Substitutions in a minibinder against a host attachment protein

The starting design is a helical minibinder of 63 residues that rests its first two helices against a host attachment protein from Gammaproteobacteria.

Target, possibly one domain of the full protein: MTILVLVADGAYAKLYTTRSQTGELDLWEECTHSASRLKNAELTADGPGIGQDSSGQGRHSMGHENQAHQHEAQQFAVELAAKLHSSIADDVHKIYLIAPPRFLGRLRDAISPQVQKRVAAEIDHDLVRHSAADIRGHLPQYL

Starting design: SDEERLERRARIFIRVFRERYGDNMEKIEELFLEMYGEDVSEEERERYKRIFRRVFREEIEAQ

Predicted complex (target, then binder):
């Protein structure tokens, strides 16, 4: 029975696992927000106008850029939610979520019911740059 | 409302997974239903499919 700890903000995430309620966290995966446009930029032979003909600047420059940042954070939360959902097949029975309050809210909105049932605690801290040992110290003594 | 929440989920989900799977609606729909459609009645699952497909078409046409 595996315990999973997701530590994330809007740009970066780390997934840790442990099989011990008192043990150390083992890094399982690191994720970066895909806003780098890597997938589209690598395969975009059609031109530089990814996402729109007007580049979004004619229509989006007034307020849609703020909406685009929120959209990117929502996208990352969905990606992480899908990863969490997949982890159930890897014997994950208990999940801890650690994220800043706004991003934690986005995660909460995106996770599946099955993941939600396994969430044991949500911790509203920005710990993505912390070591596994420091992160473990912010979690309950017994996971 | 539930429908507005479902439409928002579908739209965001589609945008995320089109980056990975392109315009393969069948694959993206399968993943969506696996994630959100397993804990609902058959009736609701069919409703999710209809909403998903409508939103997918809207996203394609908005490009």
């Amino acid at each position: 029975m595996t315990i999973l700890v997701l530590v994330a903000d809007g740009a970066y995430a780390k997934l840790y696992t442990t099989r011990s309620q008192t043990g150390e966290l083992d890094l399982w995966e690191e994720c970066t927000h895909s806003a780098s446009r890597l997938k589209n930029a690598e395969l975009t032979a059609d031109g530089p106008g990814i996402g729109q003909d007007s580049s979004g600047q004619g229509r989006h420059s007034m307020g849609h850029e703020n909406q685009a940042h929120q959209h990117e954070a929502q996208q990352f939360a969905v990606e992480l939610a899908a990863k969490l959902h997949s982890s159930i097949a890897d014997d994950v029975h208990k999940i801890y979520l650690i994220a800043p309050p706004r991003f934690l809210g986005r995660l909460r909105d995106a996770i599946s019911p099955q993941v939600q049932k396994r969430v044991a605690a949500e911790i509203d801290h920005d710990l993505v740059r912390h070591s596994a040992a420091d992160i473990r110290g912010h979690l309950p003594q017994y996971l | 409302s539930d429908e507005e929440r479902l439409e928002r989920r579908a739209r965001i989900f589609i945008r995320v997974f089109r980056e990975r799977y392109g315009d393969n609606m069948e694959k993206i729909e399968e993943l969506f239903l696996e994630m959100y459609g397993e804990d609902v009645s058959e009736e609701e699952r069919e409703r999710y499919k209809r909403i998903f497909r409508r939103v997918f078409r809207e996203e394609i046409e908005a490009q």

All structures and outcomes here are predicted by computation, and none is measured. On the binder's first helix, R5 forms a salt bridge with target D109, I12 lies against target Q74 and V78, and R15 meets target H71. V16 contacts target Q75, V78 and E79, while F17 touches target A82. On the second helix, E34 has a backbone hydrogen bond with target H85, and M35 sits against target A81, A82 and H85. Y36 hydrogen-bonds to the backbone of target A110 and leans on target S112.

Each candidate is made from the best design so far and compared with it. Substitutions are always in the binder.

How does Y36->N/E38->L fare?

Result: It ranks lower, and the binder cannot be placed reliably. Asparagine is probably too short to reproduce the tyrosine's bond to target A110, but loop residue E38, which grazes target Q114, changes too.

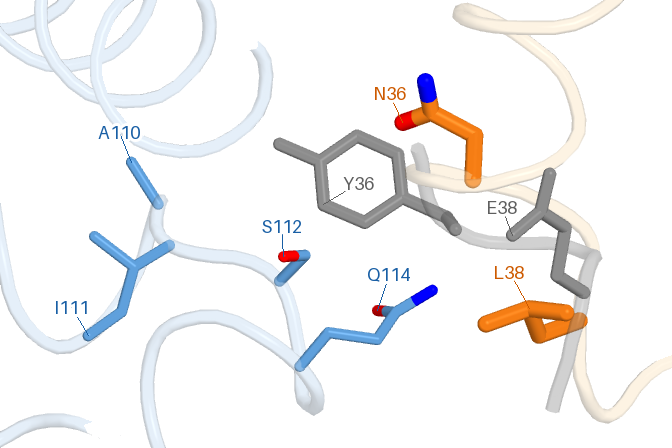
Y36->N/E38->L near target A110, I111, S112 and Q114, with old side chains gray, new ones orange and target residues blue. Each close-up shows one of several predicted models, with close polar atoms joined by dashes; the text goes by what most predictions agree on, which may be fewer bonds.

What does V16->L do in the first helix?

Result: The substitution is computed to be unfavorable. No dependable binding arrangement emerges, so it is only an inference that leucine is too large for valine's place against target Q75, V78 and E79.

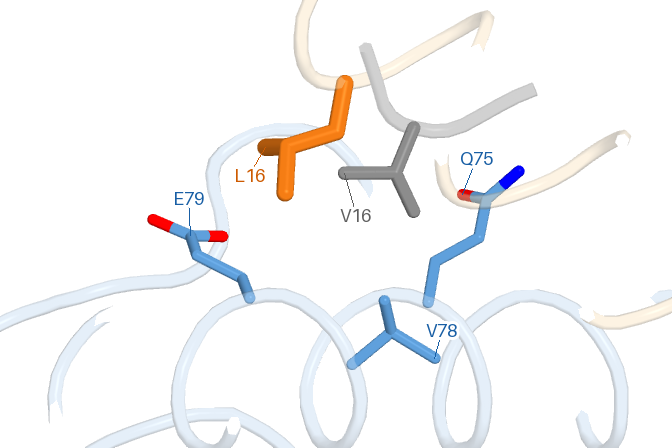
V16->L beside target Q75, V78 and E79.

Where does R9->H/E38->H rank?

Result: This candidate comes out behind in the prediction. R9, on the first helix, only brushes target D109 and I111, as E38 does target Q114. The histidines' placement is uncertain, and these faint contacts do not explain the loss.

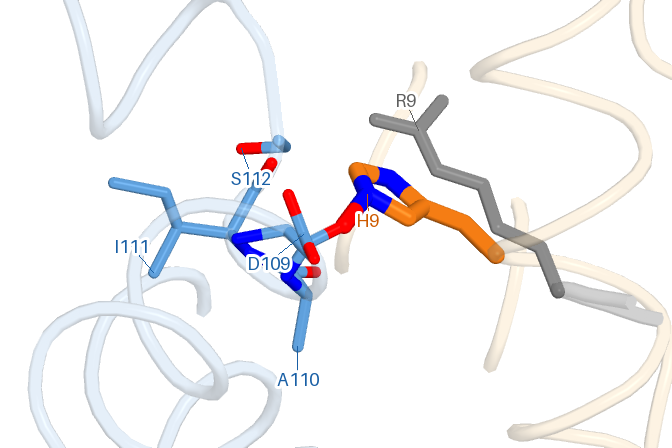
R9->H with target D109, A110, I111 and S112.

What follows from F13->L/E34->L, one substitution in each contacting helix?

Result: The design ranks far lower, with no trustworthy model of the complex. Both the ring lightly touching target V78 and the glutamate beside target H85 are gone, and either could matter.

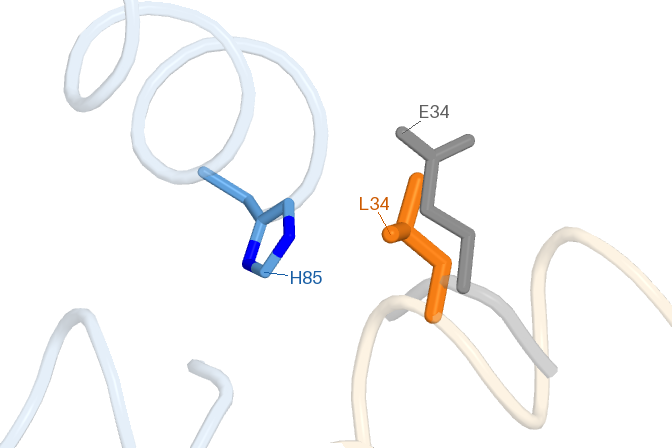
E34->L next to target H85.

How does R9->N perform alone?

Result: It is computed to be unfavorable, and its position on the target is unresolved. A short polar side chain may cover the surface near target D109 and I111 less well, though arginine's marginal contact there is thin evidence.

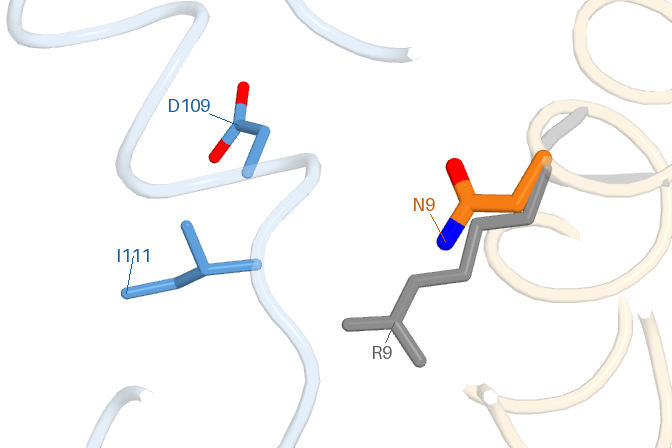
R9->N, laid onto the earlier design's pose, near target D109 and I111.

What is the effect of R15->T/Y36->M?

Result: The candidate falls far behind in the prediction and finds no convincing placement. Threonine has less reach toward target H71, and methionine lacks the hydroxyl for bonding to target A110. The two possible costs cannot be separated.

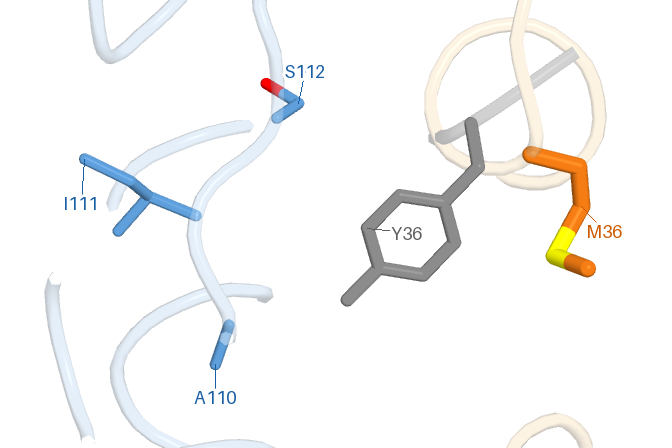
Y36->M alongside target A110, I111 and S112.

How do the neighbouring substitutions E34->K/M35->F turn out?

Result: Together they rank lower, leaving the bound arrangement in doubt. A rigid ring may fit target A81, A82 and H85 less readily than flexible methionine, although the charge reversal next door could also contribute.

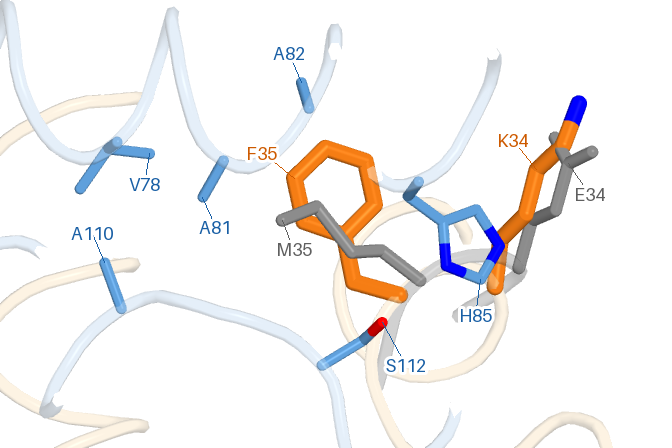
E34->K/M35->F among target V78, A81, A82, H85, A110 and S112.

What happens with F13->W/M35->Y?

Result: The pair is computed to be strongly unfavorable. Both side chains grow, one near target V78 and the other against target A81, A82 and H85. Crowding is plausible, but there is no reliable structure to confirm it.

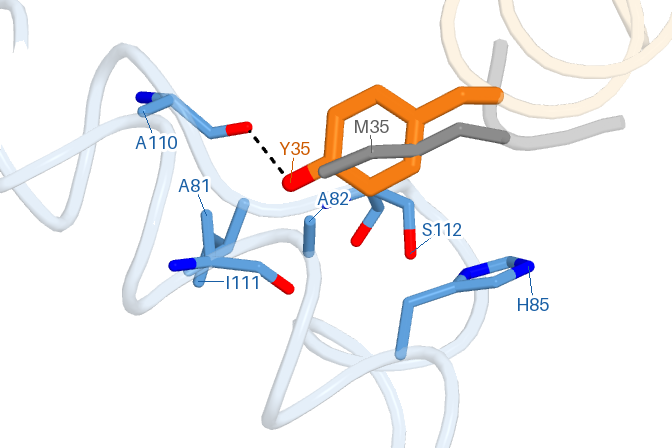
M35->Y with target A81, A82, H85 and A110 to S112.

Where does I12->N, in the first helix, leave the design?

Result: It ranks far higher and becomes the best design so far. N12 keeps the contact with target Q74 but gives up target V78, and binder R5 loses its salt bridge to target D109. A small amide may suit the polar glutamine better than isoleucine does, yet the contacts alone do not explain so large a gain.

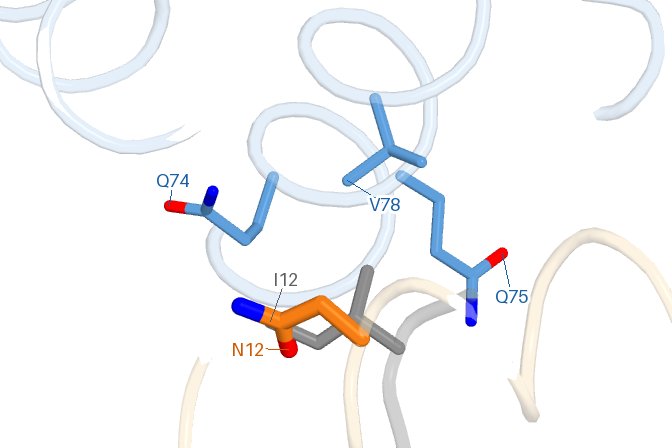
I12->N facing target Q74, Q75 and V78.

With N12 in place, what does E19->R/D39->E do?

Result: The modelled interface improves, and both substitutions are carried forward. On the first helix, E19 sits near the like charge of target E79, whereas R19 forms a salt bridge with target E72 and a hydrogen bond with target Q75. In the loop, D39 has no steady partner, but the longer E39 reaches target Q114 and pairs with target K117. Binder E38 loses a hydrogen bond to target Q114. Better charge matching at either site or both probably accounts for the gain.

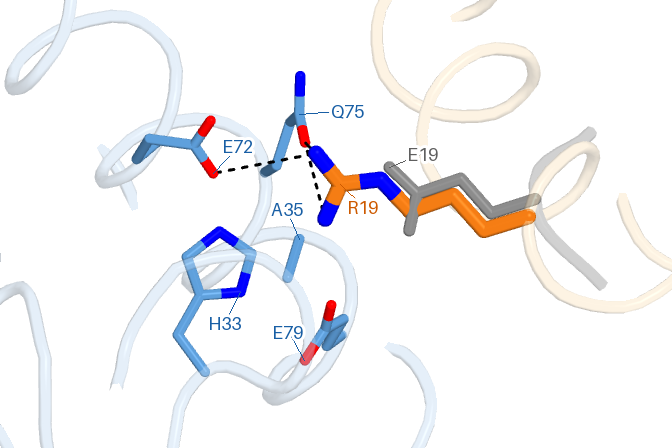
E19->R with target H33, A35, E72, Q75 and E79.

How does E34->Y compare?

Result: It comes out behind in the prediction. E34 by now only skims target H85 and Q114, while tyrosine settles against that histidine. Binder E38 regains its bond to target Q114, but M35 loses touch with target S112, so the ring may disturb its neighbour's fit.

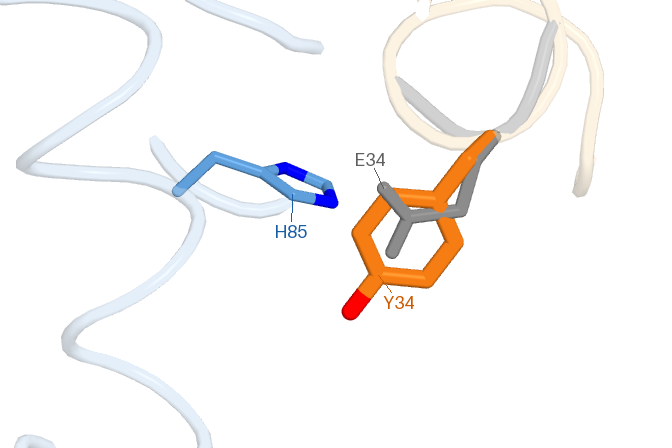
E34->Y beside target H85.

What comes of exchanging aromatic rings with Y36->W?

Result: The modelled interface deteriorates. Tryptophan spreads across target A110, I111, S112 and P113 but lacks tyrosine's hydrogen bond to the A110 backbone. Binder R9 also loses a bond to the backbone of target D109, and M35 leaves target A81. Broader contact apparently does not repay these losses.

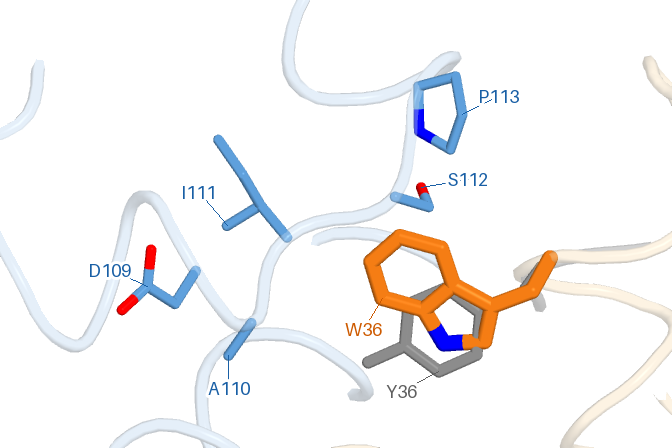
Y36->W against target D109 to P113.

What is the outcome of V16->A/E34->D?

Result: The candidate comes out ahead in the prediction and is now the best design so far. A16 still touches target Q75 and V78 but releases target E79, while binder F13 and F17 both close onto target V78. D34 makes a backbone hydrogen bond with target H85. Alanine may let the first helix sit closer, though neither substitution can be credited alone.

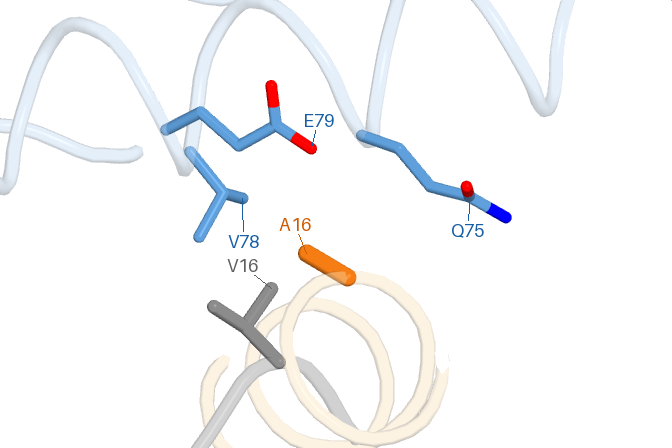
V16->A near target Q75, V78 and E79.

How does the design respond to R9->L/E30->R?

Result: Its rank is essentially unchanged, and the pair is not kept. L9 only grazes target D109 and A110, giving up arginine's bond to the D109 backbone, and binder D34 loses its bond with target H85. Position 30, on the second helix, has no steady target contact either way. The lost bonds seem dispensable here, unless the substitutions offset each other.

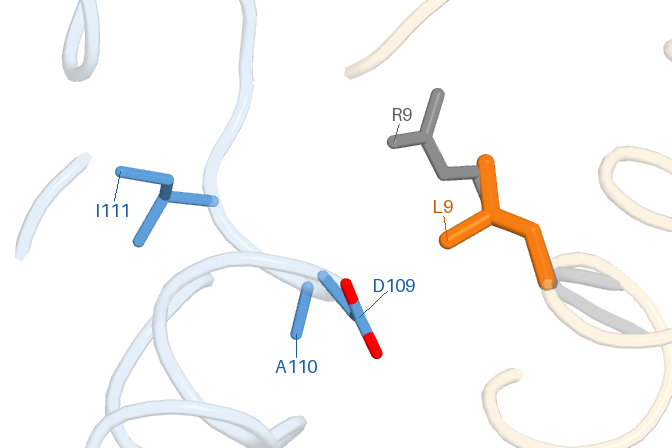
R9->L by target D109, A110 and I111.

What does A16->L bring?

Result: It ranks far lower. Leucine touches target V78 and E79 instead of Q75 and V78, and binder F13 and F17 both lose their hold on target V78. Together with the earlier V16->L, this suggests that bulk here props the neighbouring rings away from the target.

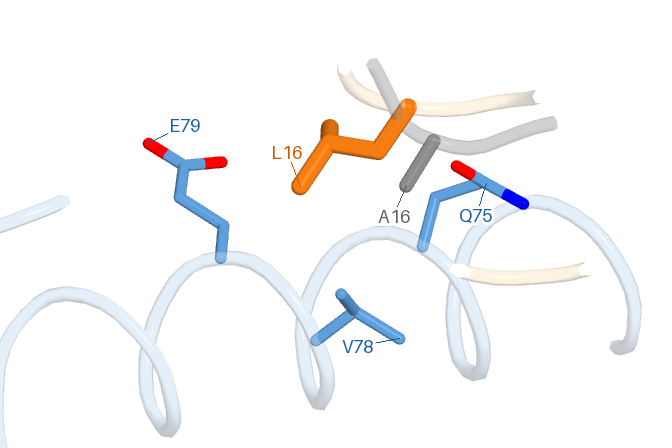
A16->L with target Q75, V78 and E79.

Where does R15->K/M35->Q stand?

Result: The combination is computed to be unfavorable. R15 lightly touches target H71 and Q75, and K15 just the latter. Q35 keeps target A82 and H85 and bonds to the backbone of target A110, but drops target A81 and S112. Binder R19 gains a hydrogen bond to target S34. Losing methionine's nonpolar contact may outweigh the new bonds, though lysine could share the cost.

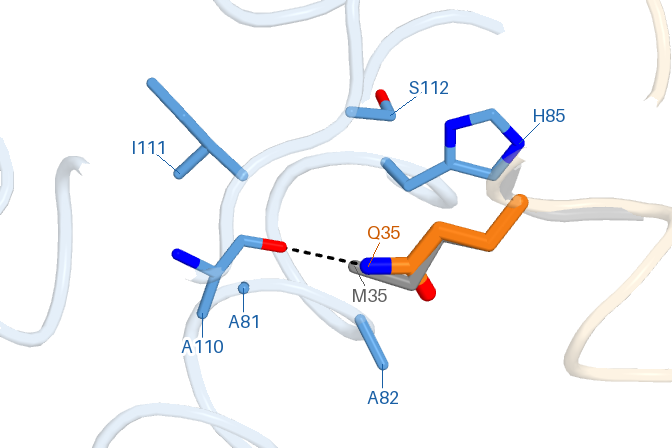
M35->Q amid target A81, A82, H85 and A110 to S112.

What about R57->E, on the third helix?

Result: It comes out about level in the prediction and is not adopted. Neither side chain has a steady contact with the target, which probably explains why reversing the charge matters so little.

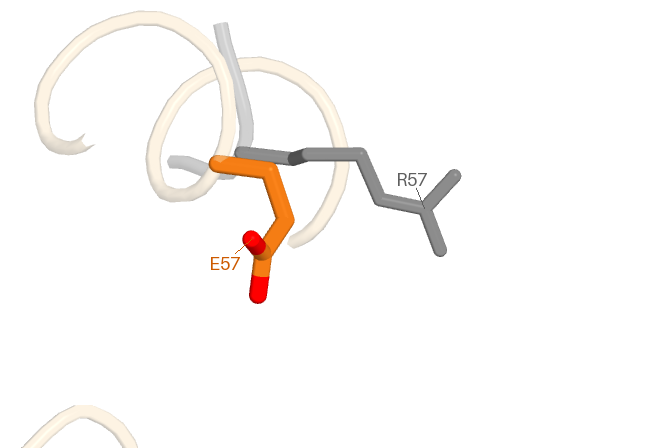
R57->E, with no target residue close enough to be drawn.

The best design overall carries I12->N/V16->A/E19->R/E34->D/D39->E. It ranks far higher than the starting design, and its interface is predicted with confidence.

Final design: SDEERLERRARNFIRAFRRRYGDNMEKIEELFLDMYGEEVSEEERERYKRIFRRVFREEIEAQ

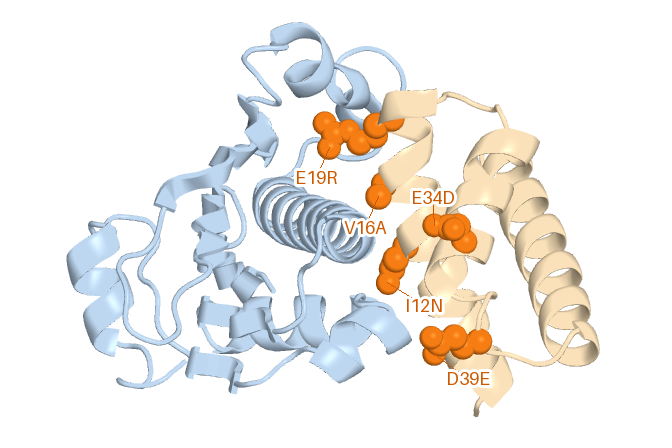
The whole final complex, with the target pale blue, the binder pale orange and side chains that differ from the start as orange spheres.

Against this target, the predictions favor a first helix with small residues at two places: asparagine at binder position 12, beside target Q74, and alanine at 16, with F13 and F17 lying on target V78. They also favor complementary charges, with R19 facing target E72 and E39 facing target K117. Of these substitutions, only I12->N has a gain demonstrated alone.

On the second helix, the favored arrangement has aspartate at 34 by target H85, flexible nonpolar methionine at 35 over target A81, A82 and H85, and tyrosine at 36 bonding to the backbone of target A110. Binder R9 bonds to the backbone of target D109, although leucine appears tolerated there when paired with R30.

The predictions argue against leucine at binder position 16, asparagine at 9, tyrosine at 34 and tryptophan at 36. Aromatic or polar replacements for M35 also look unfavorable, though less certainly, since each comes with another substitution.